Interviewer: A tyrosine on a loop, just ahead of a strand, marks this site on the DUF1573 domain-containing protein of Mucilaginibacter terrenus.

The target is: MKLIICLLLFSMCSCGVQNTPILLYRSKGIPLIVTKQKISLKQGCHVDIVLKNTGLSALRKVFVDVNYYDASGYYIITTRSNIIDCLKPGQIASFATSAIISDTEPISKALVIPGLM

The starting nanobody is: QVQLVESGGGSVQAGGSLRLSCAASGYTSSIFEMAWFRQAPGKGDERVAVINIAYGLTNYADSVKGRFTISQDNAKNTVYLQMNSLKPEDTALYYCASLGLGTDKSDYSNWGQGTQVTVSS

Folding the sequences together gives this model.
């Protein structure tokens, strides 16, 4: 009885693997805002993000990094998106990255950080 | 090309400390992650510590957590492994590896030759 209840509770509480990770964005002072974002857990972890340059100057070699963490807050891996060579004031651009994450390291949080090369 | 050279290995008694260094040279701007691995006689490789260079994020194997500390000195392109409270089971060849940009944690592309650590009881 208790073992069956524990298995059912564990199966019903497999939240780390089946829950959508928290997707956070940190600009690092770069004048980019998020206009669209999506995270998908099919076959690993895939992040799509659309950013707009809200600054007065063109941004060069723009990318985003994604830092992945488990439920305990431990670092798993970092991935880098495609690179946009020039993003003019007011322009938007799409950024995507993906990671192969083992079933033993379920992702709980993903932090998106823009950068310039 | 990235080249990795380890140093700081040696023999110590149980309870002692050692600090390993991994100096990177060549195209070091491509390095995104550095890790320390060890191989004990008759055993497979174990990743004991990892550091993400850009963000300073770290993780450790359970067997060394609380005893080992990975750190970096970007001015010297060097990563350190501070090993405290050493045990005989820490005896192994220790080597470092680097990863440019990871989509899979198994894809380390550059490896050092290693430095021997021997812990006597």
């Amino acid at each position: 009885m208790k073992l069956i209840i524990c298995l059912l509770l564990f199966s019903m509480c497999s939240c780390g693997v089946q829950n959508t990770p928290i997707l956070l964005y940190r600009s690092k002072g770069i004048p980019l805002i998020v206009t669209k974002q999506k995270i998908s857990l099919k076959q690993g972890c895939h992040v799509d993000i659309v950013l707009k340059n809200t600054g007065l100057s063109a941004l060069r070699k723009v990318f985003v990094d994604v830092n992945y963490y488990d439920a305990s807050g431990y670092y798993i891996i970092t991935t880098r998106s495609n690179i946009i060579d020039c993003l003019k004031p007011g322009q938007i651009a799409s950024f995507a990255t993906s990671a192969i994450i083992s079933d033993t390291e379920p992702i709980s949080k993903a932090l998106v950080i823009p950068g310039l090369m | 090309q990235v080249q990795l050279v380890e140093s700081g290995g040696g023999s110590v008694q149980a309870g002692g400390s050692l600090r390993l260094s991994c100096a990177a040279s060549g195209y070091t701007s491509s390095i995104f992650e550095m890790a320390w691995f060890r191989q004990a006689p008759g055993k497979g490789d174990e990743r004991v510590a990892v550091i993400n260079i850009a963000y300073g994020l770290t993780n450790y194997a359970d067997s060394v957590k609380g005893r080992f500390t990975i750190s970096q000195d970007n001015a010297k392109n060097t990563v350190y492994l501070q090993m405290n409270s050493l045990k005989p089971e820490d005896t192994a060849l220790y080597y470092c590896a680097s990863l440019g940009l990871g989509t899979d944690k198994s894809d380390y592309s550059n490896w050092g030759q290693g430095t021997q650590v021997t812990v006597s009881s």

How do they meet?

Designer: That tyrosine, target Y75, meets the binder's CDR1 and CDR2 loops, while CDR3 reaches target I100 and E105. Numbering is sequential along each chain, with no antibody scheme. Every structure and binding effect here is computed, not measured. Each design modifies the best so far, the template.

Interviewer: Does the Y108M design bind less well than the template?

Designer: Yes, it is predicted to bind less well. Binder Y108, in CDR3, has no stable target contact, and the methionine design cannot be placed reliably, so contacts don't explain the loss.

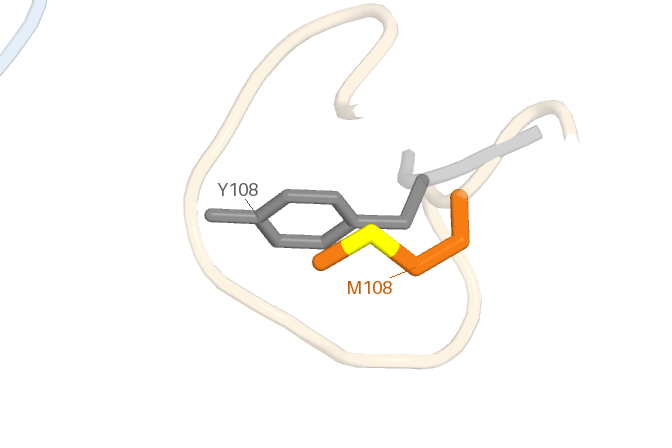
Y108M, with the old side chain gray and the new orange; target residues, blue in close-ups, are too distant to appear. In every panel, a dashed line is a polar contact in that particular model; only those that persist from model to model count as bonds in the text.

Interviewer: What happens to affinity with F32Y and N59V?

Designer: Predicted affinity falls sharply. In the template, CDR1's F32 rests against target T78, and CDR2's N59 hydrogen-bonds to the target's Y75 backbone. Valine's side chain cannot make that bond, but no dependable pose emerges, and either change could be responsible.

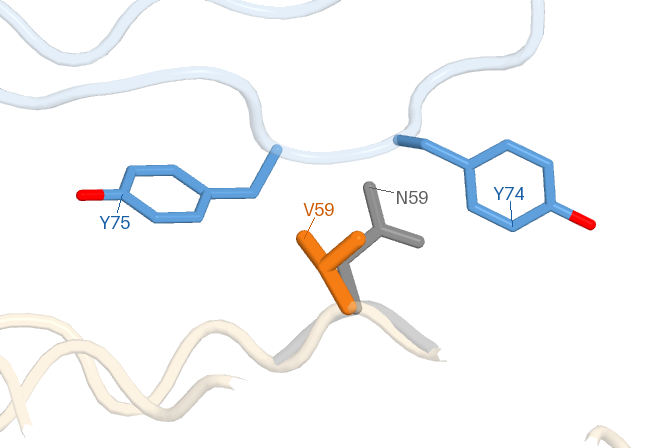
N59V beside target Y74 and Y75.

Interviewer: Will the target be bound less tightly after F32W, L57G and N59G?

Designer: Yes, far less tightly in the prediction, with no settled pose. Binder L57 normally lies against target N67, Y69 and Y75. The glycines strip contacting side chains from CDR2 and may loosen it, while tryptophan adds bulk near target T78.

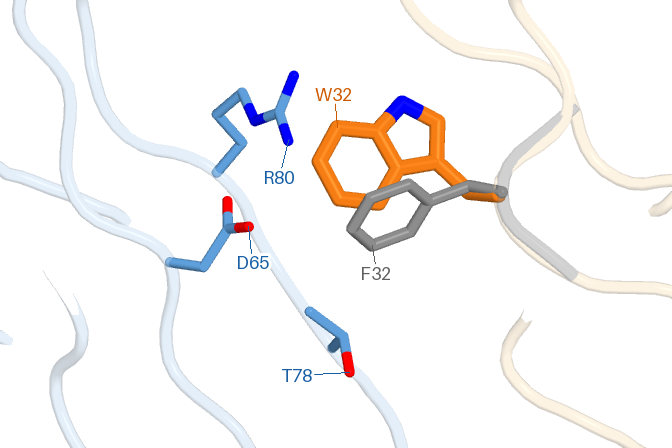
F32W with target D65, T78 and R80.

Interviewer: Do D104T and K105A reduce affinity?

Designer: Yes, they are expected to reduce it. In CDR3, D104 only grazes target I77 and I100, but K105 leans on target I76 and I77 and forms a salt bridge with target E105. Losing that charge pair plausibly matters, though the new pose is uncertain.

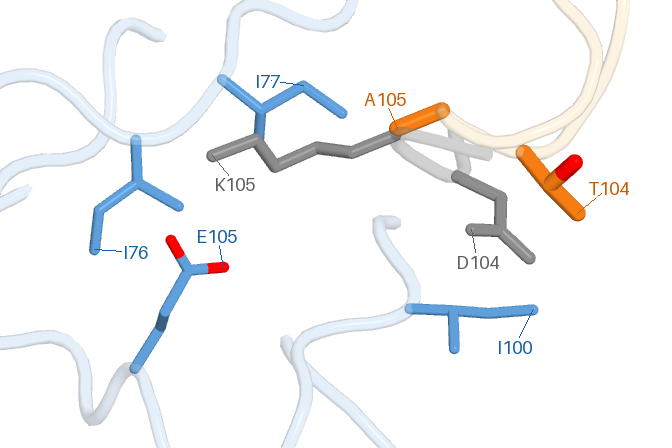
D104T and K105A with target I76, I77, I100 and E105.

Interviewer: Does the design with L57M, N59W and L101M bind less well?

Designer: Yes, much less well, as modelled. It alters two CDR2 contacts with target Y75 and CDR3's packing against target R80. Tryptophan may be too large to replace the asparagine, but without a reliable pose the cause stays open.

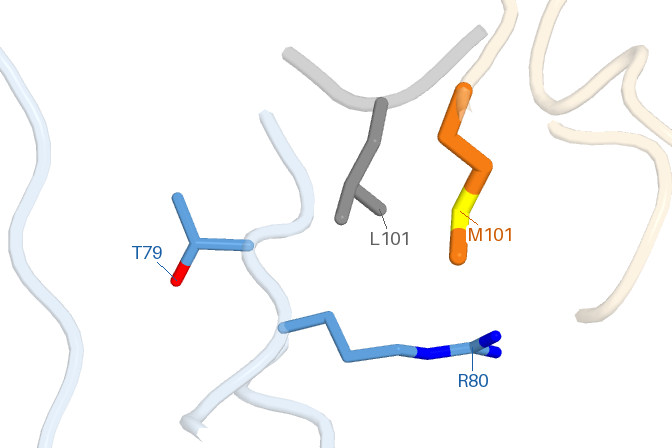
L101M near target T79 and R80.

Interviewer: What happens when F32Y, Y55R and L101P are introduced?

Designer: Computed affinity drops steeply, leaving no convincing pose. CDR2's Y55 hydrogen-bonds to target D65 and packs against it, N67 and I113. Arginine could pair with the aspartate but lacks the aromatic ring, and proline constrains CDR3. The three effects can't be separated.

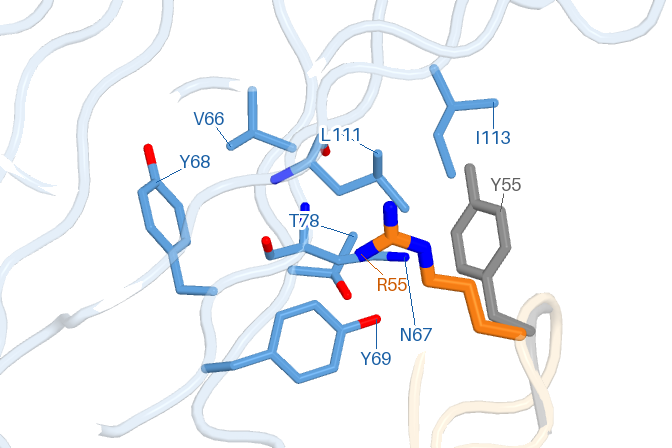
Y55R with target residues including N67, Y69 and I113.

Interviewer: Will binding be less tight after F32Y and N52G?

Designer: Yes, far less tight, the prediction says, and the pose is unresolved. CDR2's N52 hydrogen-bonds to target Y75 and T78, and glycine removes its side chain. F32Y again comes with another change, so its share is unknown.

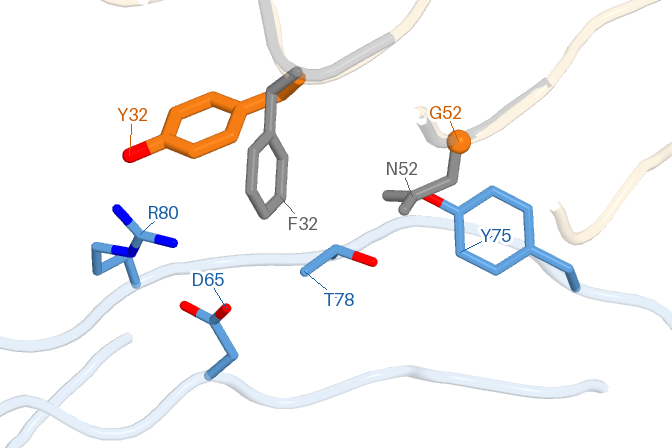
F32Y and N52G with target D65, Y75, T78 and R80.

Interviewer: Do L99D, L101T and D104R reduce affinity?

Designer: No, they raise predicted affinity, and this becomes the template. Within CDR3, D99 has no lasting contact, like the leucine before it, and R104 just brushes target I100. Position 101 trades packing on target R80 for a backbone-to-backbone hydrogen bond with target I100, replacing the one from binder T103.

The pose shifts too. Binder F32 gains target T79 and R80, and framework R47 bonds to the target's I76 backbone. Binder N52 loses its bond to target Y75, and binder K105 leaves target I77. The new seating may explain the gain, but no single change can claim it.

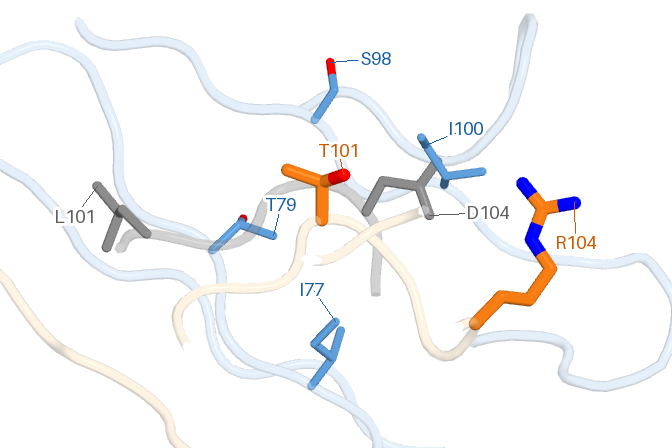
L101T and D104R with target I77, T79, S98 and I100.

Interviewer: Does the F32L design bind less well than this template?

Designer: No, it is predicted to bind better, and becomes the template. Leucine stays against target T79 and R80 while giving up T78. A smaller, more flexible hydrophobic side chain may fit this strand more comfortably than a ring.

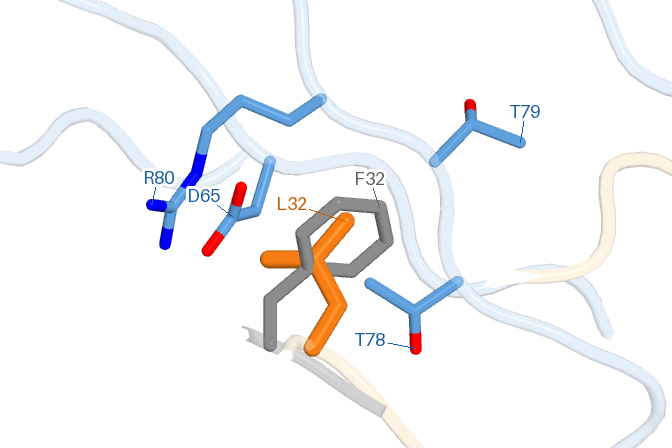
F32L with target D65, T78, T79 and R80.

Interviewer: What happens to affinity with V50T, L57I and T101P?

Designer: Modelled affinity falls. Binder P101 keeps the backbone bond and adds packing against target I100. In CDR2, however, position 50 nearly lets go of target Y75, and position 57 loses target N67 and Y69. Binder E33 and D107 also lose their packing on target I77 and I100, respectively. These losses probably outweigh the gain.

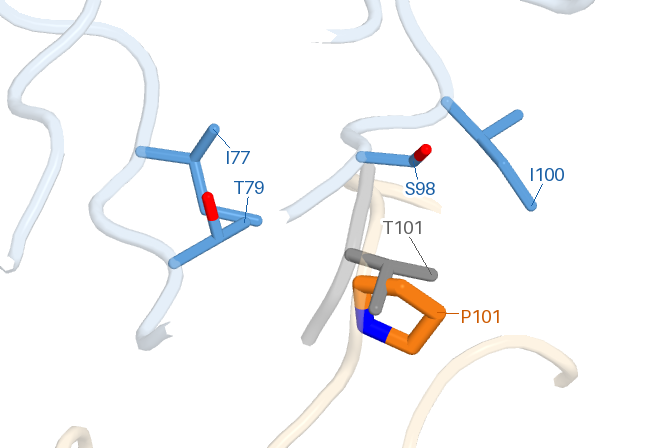
T101P with target I77, T79, S98 and I100.

Interviewer: Will the target be held less tightly after Y108D?

Designer: Yes, far less tightly by prediction, with no trustworthy pose. Binder Y108 only skims target I77, too little to explain this. Since methionine also fares worse, the tyrosine may support CDR3's shape.

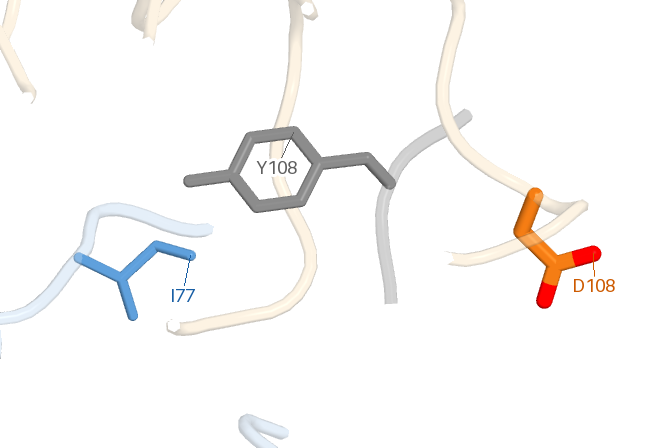
Y108D near target I77.

Interviewer: Do S30G and N59D reduce affinity?

Designer: Yes, computed affinity drops greatly, and no clear pose remains. CDR1's S30 makes no persistent contact, whereas binder N59 bonds to the target's Y75 backbone. If its amide donates that hydrogen bond, aspartate cannot substitute, though the glycine may also contribute.

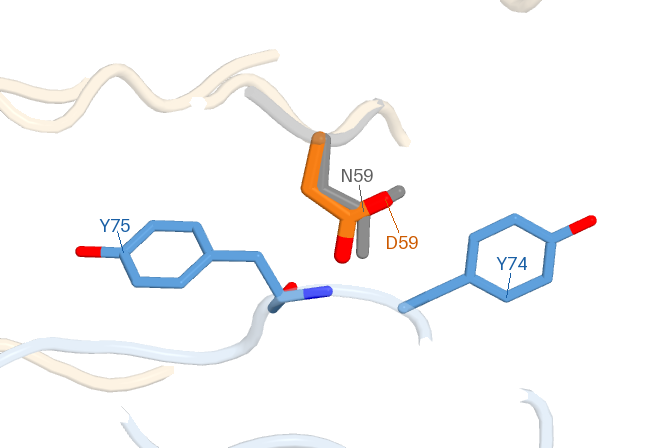
N59D beside target Y74 and Y75.

Interviewer: Does the design with L32F and T58L bind less well?

Designer: Yes, less well, as predicted. CDR2's position 58 hardly reaches target Y75 either way. Phenylalanine regains target T78 but undoes a change that helps on its own, making it the likelier cause.

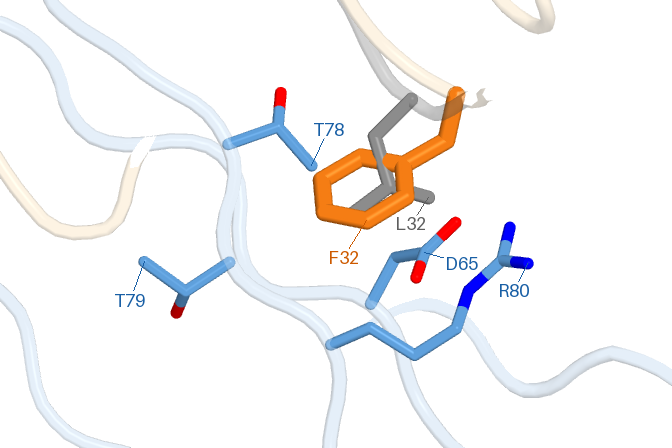
L32F with target D65, T78, T79 and R80.

Interviewer: What happens when N52F is introduced?

Designer: Expected affinity falls a long way, and the binder's placement becomes uncertain. Its N52 sits against target Y75 and hydrogen-bonds to target T78. Phenylalanine, like glycine, lacks the amide, suggesting this spot needs a compact polar group.

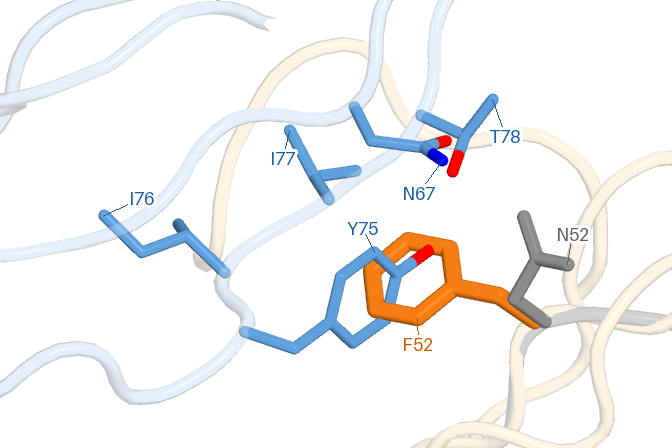
N52F with target N67, Y75, I76, I77 and T78.

Interviewer: Will the target be bound less tightly after L32Q?

Designer: Yes, less tightly in the model. Glutamine keeps target R80 but exchanges T79 for T78. With leucine outperforming both glutamine and phenylalanine, moderate size and nonpolar character both seem to count.

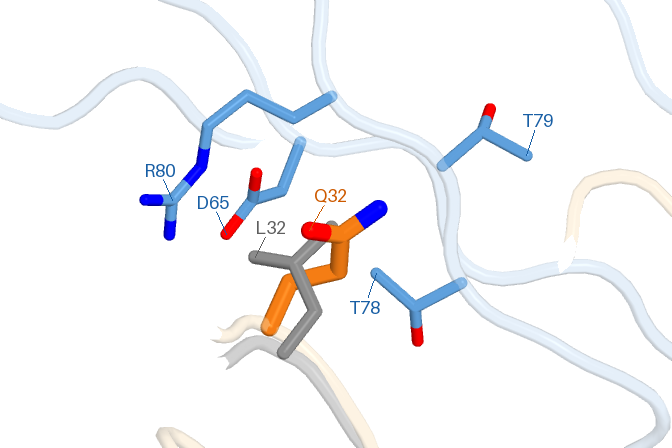
L32Q with target D65, T78, T79 and R80.

Interviewer: Do V50A, G102F and Y108F reduce affinity?

Designer: Yes, the predicted reduction is large. CDR3's F102 turns a faint contact with target I100 into packing, and binder E33 swaps packing on target I77 for a hydrogen bond to Y75. But binder positions 50 and 108 lose contact, R47 loses its bond to target I76, and D107 comes off target I100. No one change is isolated.

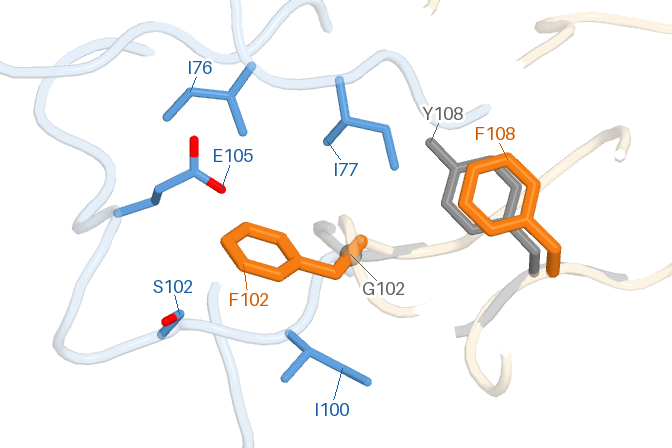
G102F and Y108F with target I76, I77, I100, S102 and E105.

Interviewer: Does the design with E33V and T103I bind less well?

Designer: No, it is predicted to bind far better, and becomes the template. CDR1's V33 keeps glutamate's contact with target I77 and adds T78. CDR3's I103 settles against target S102 and E105, which threonine only grazes, and binder T101 gains target T79. Removing a charge beside an isoleucine and adding nonpolar packing could both help.

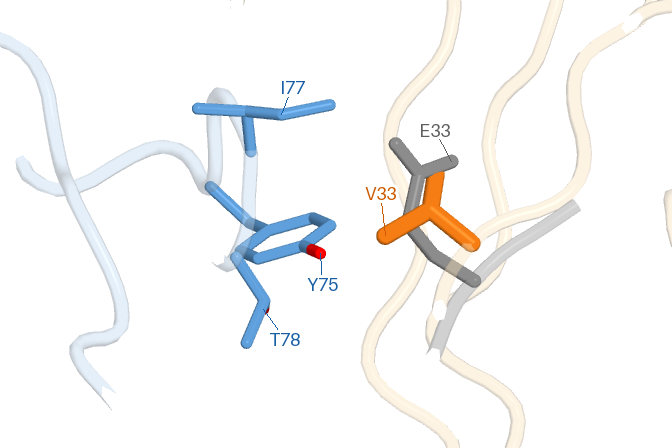
E33V with target Y75, I77 and T78.

Interviewer: What happens to affinity with I53L?

Designer: Predicted affinity holds about steady, so the template keeps isoleucine. Neither side chain at this CDR2 position consistently meets the target.

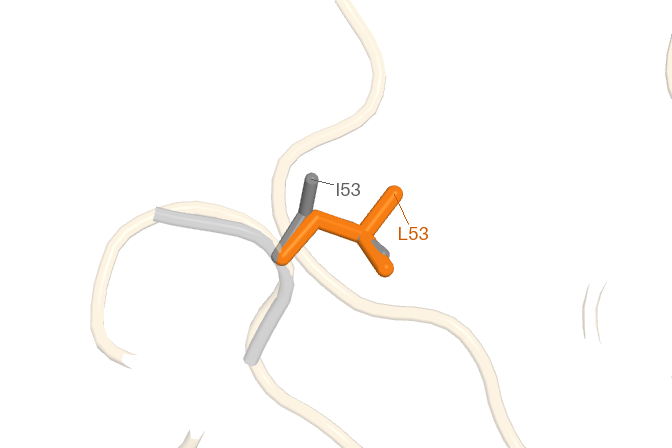
I53L, with no target residue near enough to draw.

Interviewer: Which design is best overall?

Designer: The one carrying F32L, E33V, L99D, L101T, T103I and D104R. It has a confidently modelled interface and is predicted to bind far better than the start.

Its sequence is: QVQLVESGGGSVQAGGSLRLSCAASGYTSSILVMAWFRQAPGKGDERVAVINIAYGLTNYADSVKGRFTISQDNAKNTVYLQMNSLKPEDTALYYCASDGTGIRKSDYSNWGQGTQVTVSS

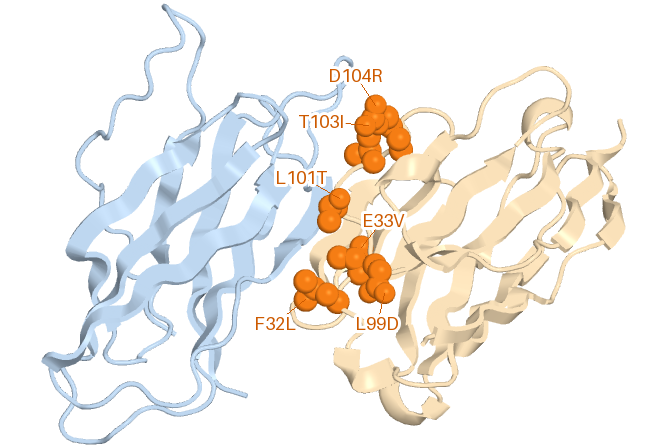
The final complex, with the target pale blue, the binder pale orange and side chains differing from the start as orange spheres.

Interviewer: What does this target want from a binder?

Designer: The predictions favor surrounding target Y75 with the binder's nonpolar V50 and L57 and the amides of N52 and N59, which bond to target T78 and the Y75 backbone. Binder Y55 supplies a ring against target I113 and a hydrogen bond to D65, while binder R47 holds the target's I76 backbone.

Along the target's I77 to R80 strand, they favor modest aliphatic side chains, binder L32 and V33. In CDR3, they favor T101 pairing backbones with target I100, D107 packing against that residue, and hydrophobic I103 against target S102 and E105.

They argue against a ring or a polar side chain at binder position 32, against replacing either contacting CDR2 asparagine, and against treating binder Y108 as dispensable because it makes so little contact.